Target, a DUF3850 domain-containing protein from Flavobacteriales: MRVHELKVKQPFYDDLYFQKKSFEVRLNDRNYKKGDILHLKEFPKENFEKQTGLFREVIYILEGGEYGIKKDYVVLGLKKIEIK

Starting antibody Fv: VH: EVQLVESGGGLVQPGGSLRLSCAASGYTISNKVMNWVRQAPGKGLEWVGMILARVRLERYNQKFKDRFTISVDKSKNTLYLQMNSLRAEDTAVYYCARTDTSKSSNTFYYWGQGTLVTVSS VL: DIQMTQSPSSLSASVGDRVTITCRASKTVKKFLAWYQQKPGKAPKLLIYSASSLKSGVPSRFSGSGSGTDFTLTISSLQPEDFATYYCQQDNDDPHTFGQGTKVEIK

Predicted starting complex, target first:
Amino acid sequence: MRVHELKVKQPFYDDLYFQKKSFEVRLNDRNYKKGDILHLKEFPKENFEKQTGLFREVIYILEGGEYGIKKDYVVLGLKKIEIK
Amino acid sequence: EVQLVESGGGLVQPGGSLRLSCAASGYTISNKVMNWVRQAPGKGLEWVGMILARVRLERYNQKFKDRFTISVDKSKNTLYLQMNSLRAEDTAVYYCARTDTSKSSNTFYYWGQGTLVTVSS
Amino acid sequence: DIQMTQSPSSLSASVGDRVTITCRASKTVKKFLAWYQQKPGKAPKLLIYSASSLKSGVPSRFSGSGSGTDFTLTISSLQPEDFATYYCQQDNDDPHTFGQGTKVEIK
Repeated sequence: MRVHELKVKQPFYDDLYFQKKSFEVRLNDRNYKKGDILHLKEFPKENFEKQTGLFREVIYILEGGEYGIKKDYVVLGLKKIEIK
Repeated sequence: EVQLVESGGGLVQPGGSLRLSCAASGYTISNKVMNWVRQAPGKGLEWVGMILARVRLERYNQKFKDRFTISVDKSKNTLYLQMNSLRAEDTAVYYCARTDTSKSSNTFYYWGQGTLVTVSS
Repeated sequence: DIQMTQSPSSLSASVGDRVTITCRASKTVKKFLAWYQQKPGKAPKLLIYSASSLKSGVPSRFSGSGSGTDFTLTISSLQPEDFATYYCQQDNDDPHTFGQGTKVEIK
């Protein structure tokens, strides 16, 4: 299981925060796996390094090469991490 | 500047307990993957476990299950390793380390200086 | 657990020598392999991540190669400060595992 810190620009950051958006489209340079954690941080942002950001679990992976998605890309289906 | 400083090492009897501390500065410890790694005298490195405190995610090397517990005190920005039922084989230098999650692989980018635990027998 | 086996366990070399250290994984770790340098009494220091990527500030005489199960750390021209123990580490699978180390000594 890996944790991936990723920069997210507005308005996509707020859309993820409010769960209007529950996916990410990324160049697959990380070998994303189901169960990996995304640490999503707003960029640009003042004091970028200090922000808490958002944590999401990868629950679905659609590999590129279909539906007009470039072969090098993936679509990551995301779920809010339940804290108990 | 990121700094990690371990403390709490010392001499302990077999069967005893000890809590190690790792004080972090320059960042918020609960937002980063934090690890304990140990090294017995003259031996190689052994991963003990990790915590991502923000989401209460913990992973342990199964070798240490039920004896070692990792925790974070967010108010003190401090990582802990609680070690119970200590054995002579637990004698080692214990390092805290922060995982770098900004790259394609998760590697130990920042390390403390280590703290020595000696289990006398 | 993925076992990581380094070769050789130790070697003797002179300043200016080309040094090669190998690391073999018991199953594929793809490119998720790191190299660390450790000097006596000090914490390990990351040199290389993702098999071949140099950490910022690490001298260019260090290089890494390989993927899957077989990996190599090369020091193109050994310097006095390079006498140390080197560890590989995989981060493809939990738990993270290290090689047993390779000690590089002055000849």

The site combines strand residues, including Arg2, Val3, Glu5, Ile37 and Phe55, with loop residues such as Met1, Arg30, Asn31, Lys33 and Ile81. Binder residues are marked HC (heavy chain) or LC (light chain) and numbered sequentially along each; unmarked residues are the target's. All structures and binding effects here are computed, not measured. Each mutant is made from the incumbent, the best design so far.

How does HC Thr101Asp affect binding?

Prediction: Neutral. Aspartate keeps threonine's packing against Val3 and its backbone hydrogen bond with Glu5, a bond that needs no particular side chain. The mutation is not kept.

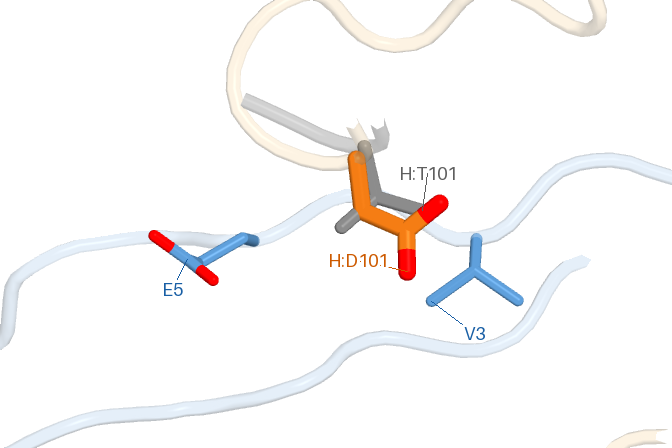
HC Thr101Asp beside Val3 and Glu5, with the old side chain gray, the new one orange and target residues blue. Dashes in these pictures mark polar contacts in a single prediction; the text goes by what most predictions agree on, which may be fewer bonds.

Would HC Ser104Pro be expected to raise or lower binding?

Prediction: Raise it. Both residues only graze Arg2, Asp29 and Arg30, so contacts offer no explanation. Proline may stiffen CDR-H3 in a useful shape. This mutant becomes the incumbent.

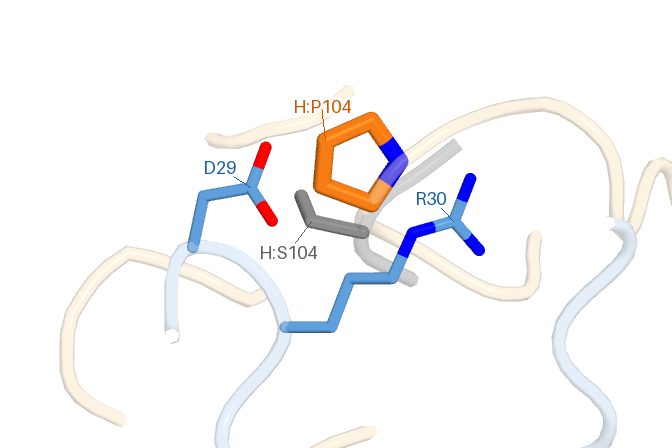
HC Ser104Pro near Asp29 and Arg30.

Imagine the incumbent with HC Arg54Phe/LC Asp91Glu. How would its affinity compare?

Prediction: Roughly unchanged. Phenylalanine rests against Thr52 and Phe55 as arginine did, while the longer glutamate trades a backbone hydrogen bond to Arg2 for a salt bridge. Neither is kept.

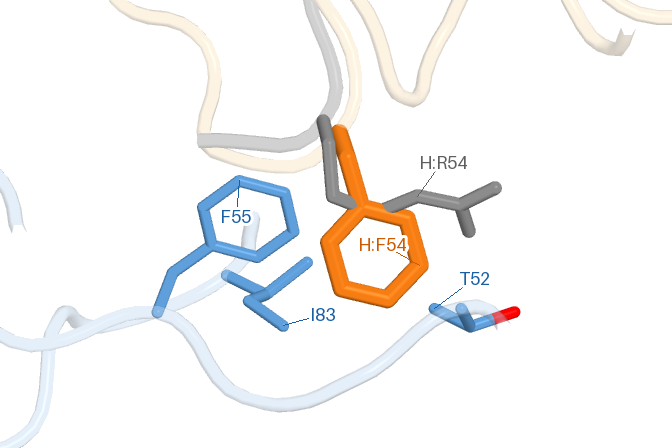
HC Arg54Phe with Thr52, Phe55 and Ile83.

True or false: with LC Asn92Asp, the binder binds less well than the incumbent.

Prediction: False; it binds about as well. Aspartate gives up a hydrogen bond to Asn31 and forms salt bridges with Arg2 and Lys33. The cost of pulling charges out of water may offset their attraction. The incumbent stays.

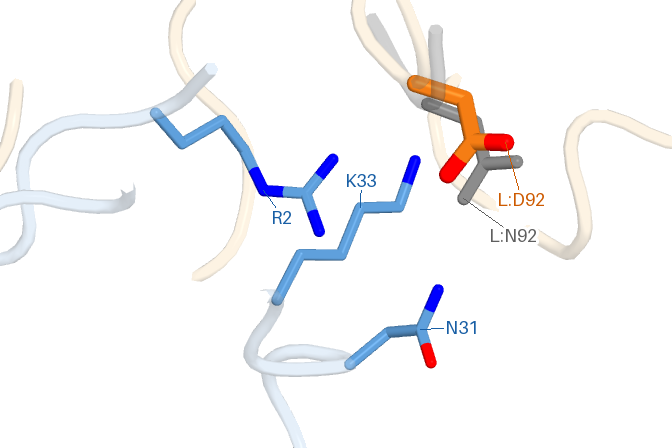
LC Asn92Asp among Arg2, Asn31 and Lys33.

What is the effect of HC Ser105Gly/LC His96Trp on binding?

Prediction: Positive. Histidine only brushed Met1, whereas tryptophan lies against Arg2, and its broad ring suits arginine's long side chain. Glycine grazes Arg2 where serine made no steady contact, and HC Asn106 loses its hold on Arg2 and Val3. Either mutation could be responsible, and both carry forward.

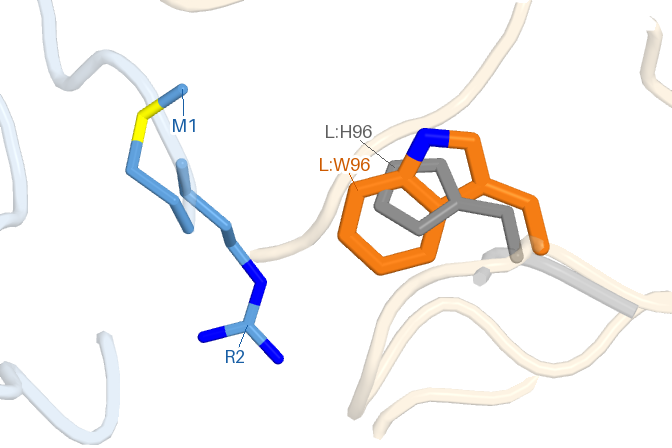
LC His96Trp beside Met1 and Arg2.

Should HC Thr101His/HC Ser102Asp raise or lower binding?

Prediction: Lower it sharply. Histidine preserves threonine's contacts and also leans on Glu5. Aspartate loses serine's backbone hydrogen bond to Arg30 and puts a negative charge beside Glu5. Repulsion is a plausible cause, though neither mutation is tested alone. Both are dropped.

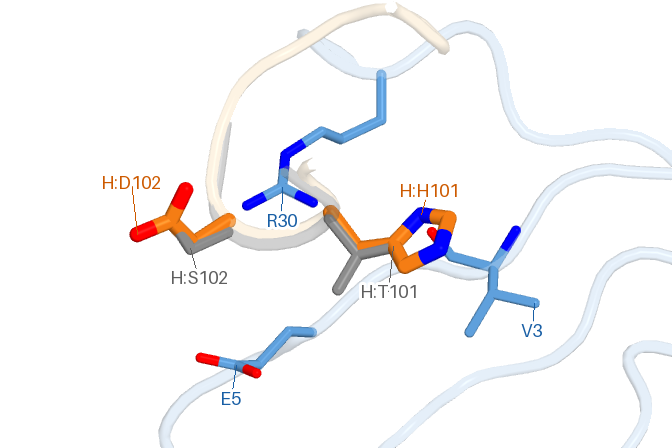
HC Thr101His/HC Ser102Asp with Val3, Glu5 and Arg30.

Suppose the only change is HC Arg54Ala. How would affinity compare?

Prediction: Comparable. Alanine still touches Phe55 but no longer reaches Ile83, suggesting that the long side chain contributes little. The incumbent stays.

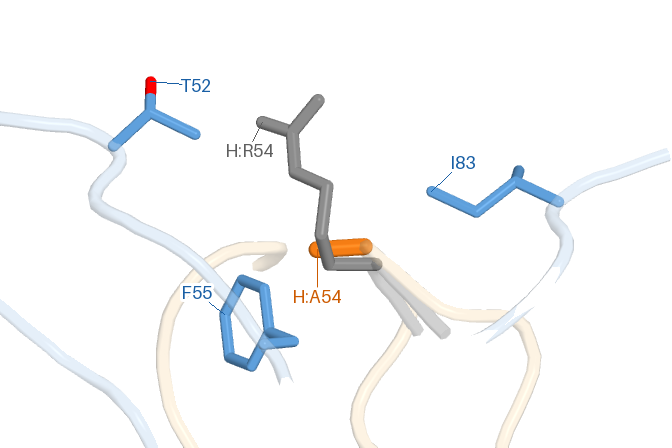
HC Arg54Ala with Thr52, Phe55 and Ile83.

True or false: HC Leu57Tyr/HC Gly105Arg weakens binding.

Prediction: True, and greatly. Tyrosine keeps leucine's contact with Met1 and adds Ile37, so lost packing there is not the explanation. Arginine grazes Arg30 where glycine grazed Arg2, and its bulk and charge may suit this basic patch poorly. Neither is kept.

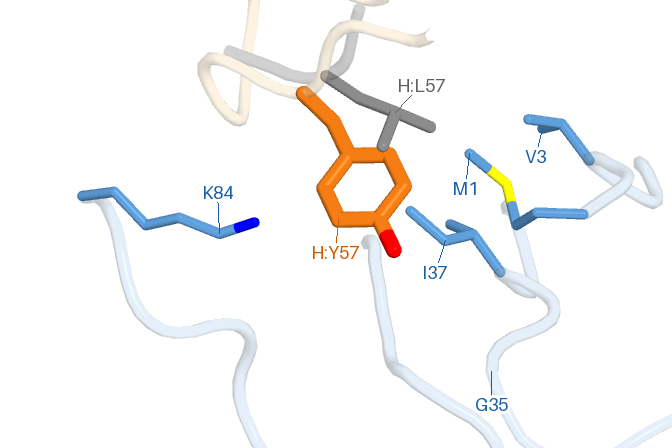
HC Leu57Tyr near Met1, Val3, Ile37 and Lys84.

What does HC Arg56Asp do to binding?

Prediction: Neutral. A hydrogen bond to the backbone of Lys84 gives way to a salt bridge with that residue. The target's terminal lysine is probably mobile and solvated, making the pairing worth little. The incumbent stays.

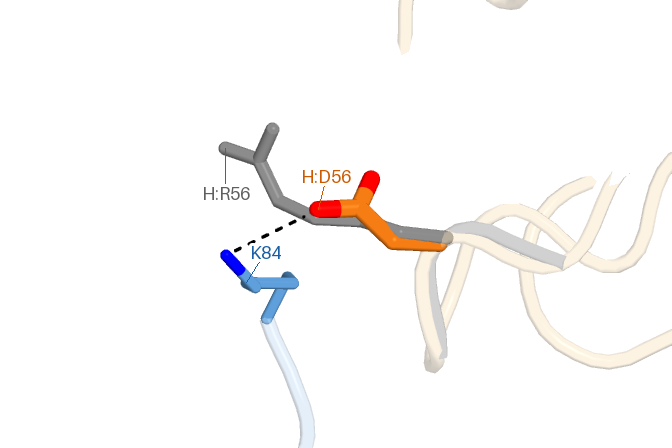
HC Arg56Asp beside Lys84.

Would HC Arg56Val/LC Phe32His raise or lower binding?

Prediction: Lower it a great deal. Valine touches Lys84 without arginine's hydrogen bond. Histidine hydrogen-bonds to Arg2 and Asn31 but loses phenylalanine's packing on Arg30. Since HC position 56 tolerated aspartate, suspicion falls on the smaller, more polar ring. Both are dropped.

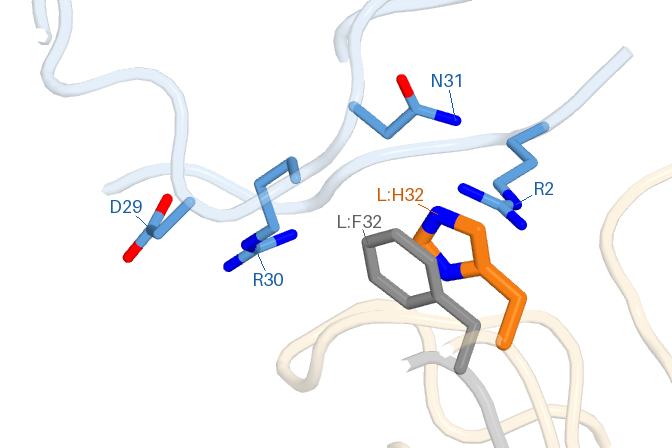
LC Phe32His among Arg2, Asp29, Arg30 and Asn31.

Picture the incumbent with HC Leu52Gly/HC Leu57Thr/HC Thr101Arg/LC Asp93Gly. How would its affinity compare?

Prediction: Far lower. The mutant cannot be placed reliably on the target, so its contacts are unknown. It sheds the leucines that covered Val3, Phe55 and Met1, removes a salt bridge to Lys33, and puts a bulky arginine where threonine met Val3. Any of these could matter, and none is kept.

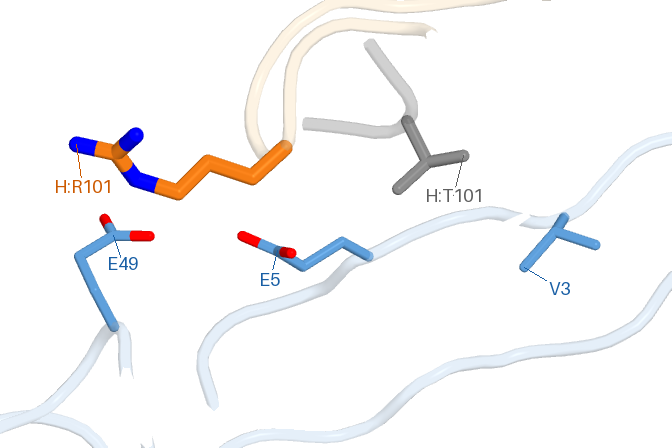
HC Thr101Arg, overlaid on the incumbent's pose, with Val3, Glu5 and Glu49.

True or false: with HC Arg59Phe/LC Lys30Thr, the binder falls short of the incumbent.

Prediction: True, it binds less well. Phenylalanine hardly reaches Met1, against which arginine packed, and threonine loses lysine's packing and hydrogen bond with Asn31. Either loss may contribute. The incumbent stays.

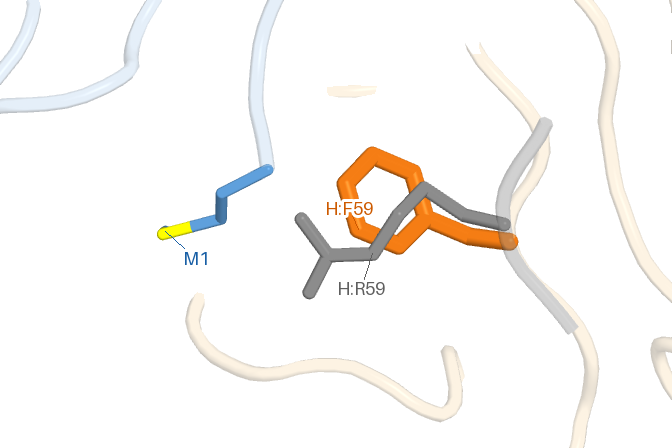
HC Arg59Phe beside Met1.

What is the effect of HC Arg59Ser/LC Asp91Arg on binding?

Prediction: Negative. Serine loses Met1, and the new arginine gives up aspartate's backbone hydrogen bond to Arg2 while bringing a like charge into that neighborhood. Both replacements of HC Arg59 weaken the Met1 contact, hinting that its reach matters, though neither comes alone. Both mutations are dropped.

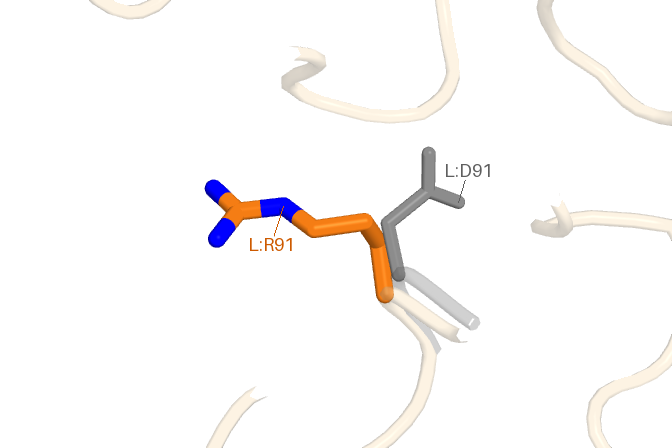
LC Asp91Arg, with no target residue close enough to be drawn.

Would you expect HC Asn106Gly/LC Phe32Tyr to raise or lower binding?

Prediction: Lower it sharply. Glycine skims Arg2 as asparagine did, and tyrosine keeps the packing on Arg30 and Asn31 while adding a hydrogen bond to the Asn31 backbone. Small contact losses at LC Lys30 and LC Asn92 hardly explain the drop. A looser CDR-H3 or an awkwardly placed hydroxyl might. Neither is kept.

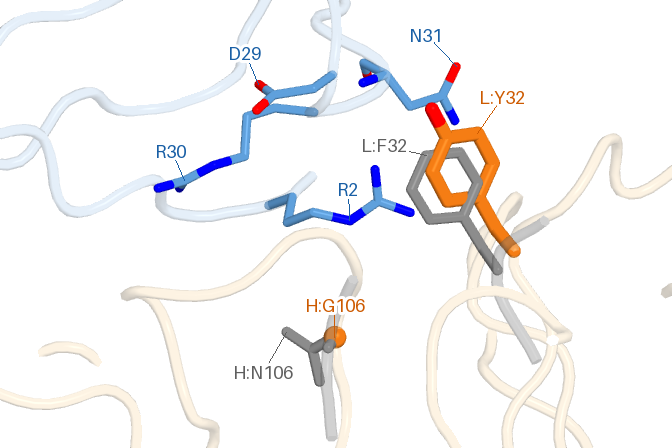
LC Phe32Tyr/HC Asn106Gly with Arg2, Asp29, Arg30 and Asn31.

Imagine a version carrying HC Val55Ile/HC Lys103Gly/HC Tyr109Leu/LC Lys30Val. How would its affinity compare?

Prediction: Higher. Isoleucine's extra carbon extends the hydrophobic contact with Phe55 and Ile81 to Ile37. Glycine removes a positive charge near Arg30 and bonds to it through the backbone, while HC Asn106 regains Arg2 and Val3. Neither residue at HC position 109 makes steady contact. LC Val30 largely lets go of Asn31, so that contact appears dispensable. Credit cannot be divided, and all four carry forward.

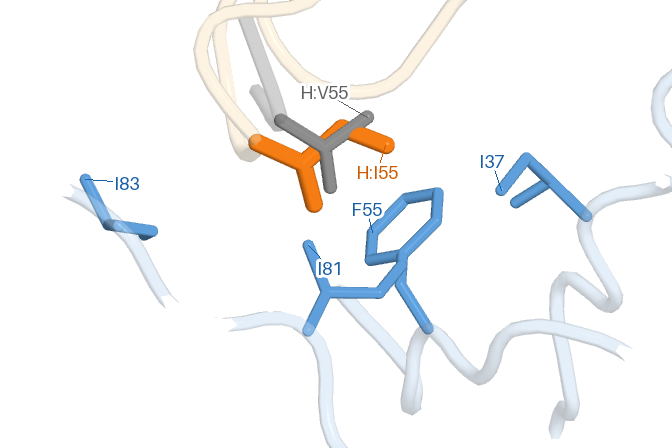
HC Val55Ile with Ile37, Phe55, Ile81 and Ile83.

True or false: HC Ile55Leu/HC Ser102His/HC Gly103Arg/HC Pro104Ala binds less well than the incumbent.

Prediction: True. Leucine, branched differently, misses Ile37. Arginine loses glycine's backbone bond to Arg30, and alanine removes proline's constraint on the loop. Histidine adds a hydrogen bond to Glu5, apparently too little to compensate. The incumbent stays.

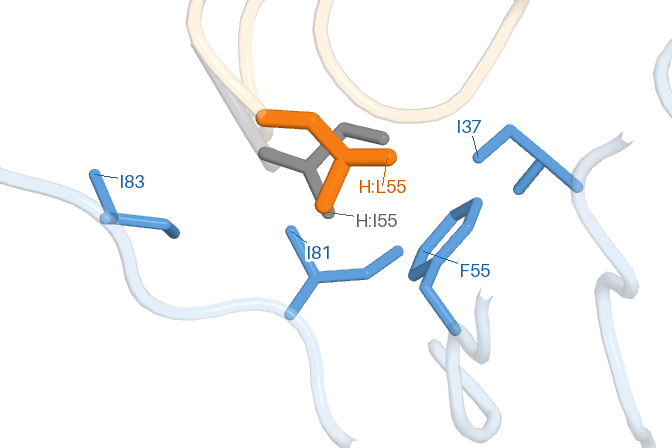
HC Ile55Leu with Ile37, Phe55, Ile81 and Ile83.

How does HC Ile55Arg/HC Pro104Ala/HC Gly105Arg/LC Asp91Glu affect binding?

Prediction: Strongly negative. HC Arg55 misses Ile37 and brings a charge to a hydrophobic patch. HC Ala104 and HC Arg105 make only glancing contacts, and HC Ser102 loses its bond to Arg30. LC Glu91 gains a backbone bond to Arg2, but LC Asn92 loses its bonds there. The cause cannot be isolated, and none is kept.

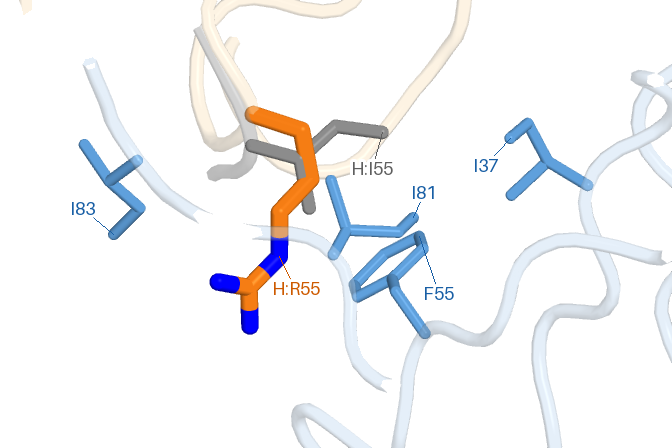
HC Ile55Arg with Ile37, Phe55, Ile81 and Ile83.

The overall best carries HC Val55Ile/HC Lys103Gly/HC Ser104Pro/HC Ser105Gly/HC Tyr109Leu/LC Lys30Val/LC His96Trp. It is predicted to bind far better than the start, with a confidently modelled interface.

Final design: VH: EVQLVESGGGLVQPGGSLRLSCAASGYTISNKVMNWVRQAPGKGLEWVGMILARIRLERYNQKFKDRFTISVDKSKNTLYLQMNSLRAEDTAVYYCARTDTSGPGNTFLYWGQGTLVTVSS VL: DIQMTQSPSSLSASVGDRVTITCRASKTVVKFLAWYQQKPGKAPKLLIYSASSLKSGVPSRFSGSGSGTDFTLTISSLQPEDFATYYCQQDNDDPWTFGQGTKVEIK

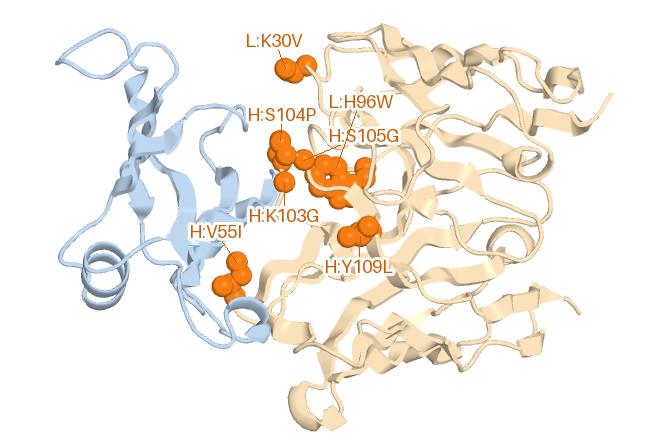
The final complex, with the target pale blue, the binder pale orange and side chains that differ from the start as orange spheres.

What does this target want from a binder? The predictions favor hydrophobic coverage from CDR-H2: isoleucine at HC position 55 against Ile37, Phe55 and Ile81, with HC Leu52 on Phe55, and HC Leu57 and the long HC Arg59 on Met1. HC Lys32 supplies a salt bridge to Glu5.

In CDR-H3, they favor backbone hydrogen bonds from HC Thr101 to Glu5 and from HC Ser102 and HC Gly103 to Arg30, followed by HC Pro104, HC Gly105 and HC Asn106, which meets Arg2 and Val3. Only the proline shows a predicted gain on its own. Around Arg2, Arg30 and Asn31, they favor keeping LC Phe32 and the hydrogen-bonding LC Asn92, with LC Trp96 nearby.

HC positions 54 and 56 appear tolerant, and extra salt bridges bring no predicted gain by themselves. Judging from combined mutations, the predictions disfavor an acid at HC position 102 beside Glu5, arginine in CDR-H3 near the basic patch, a charge on the Phe55 patch, and polar rings in place of LC Phe32.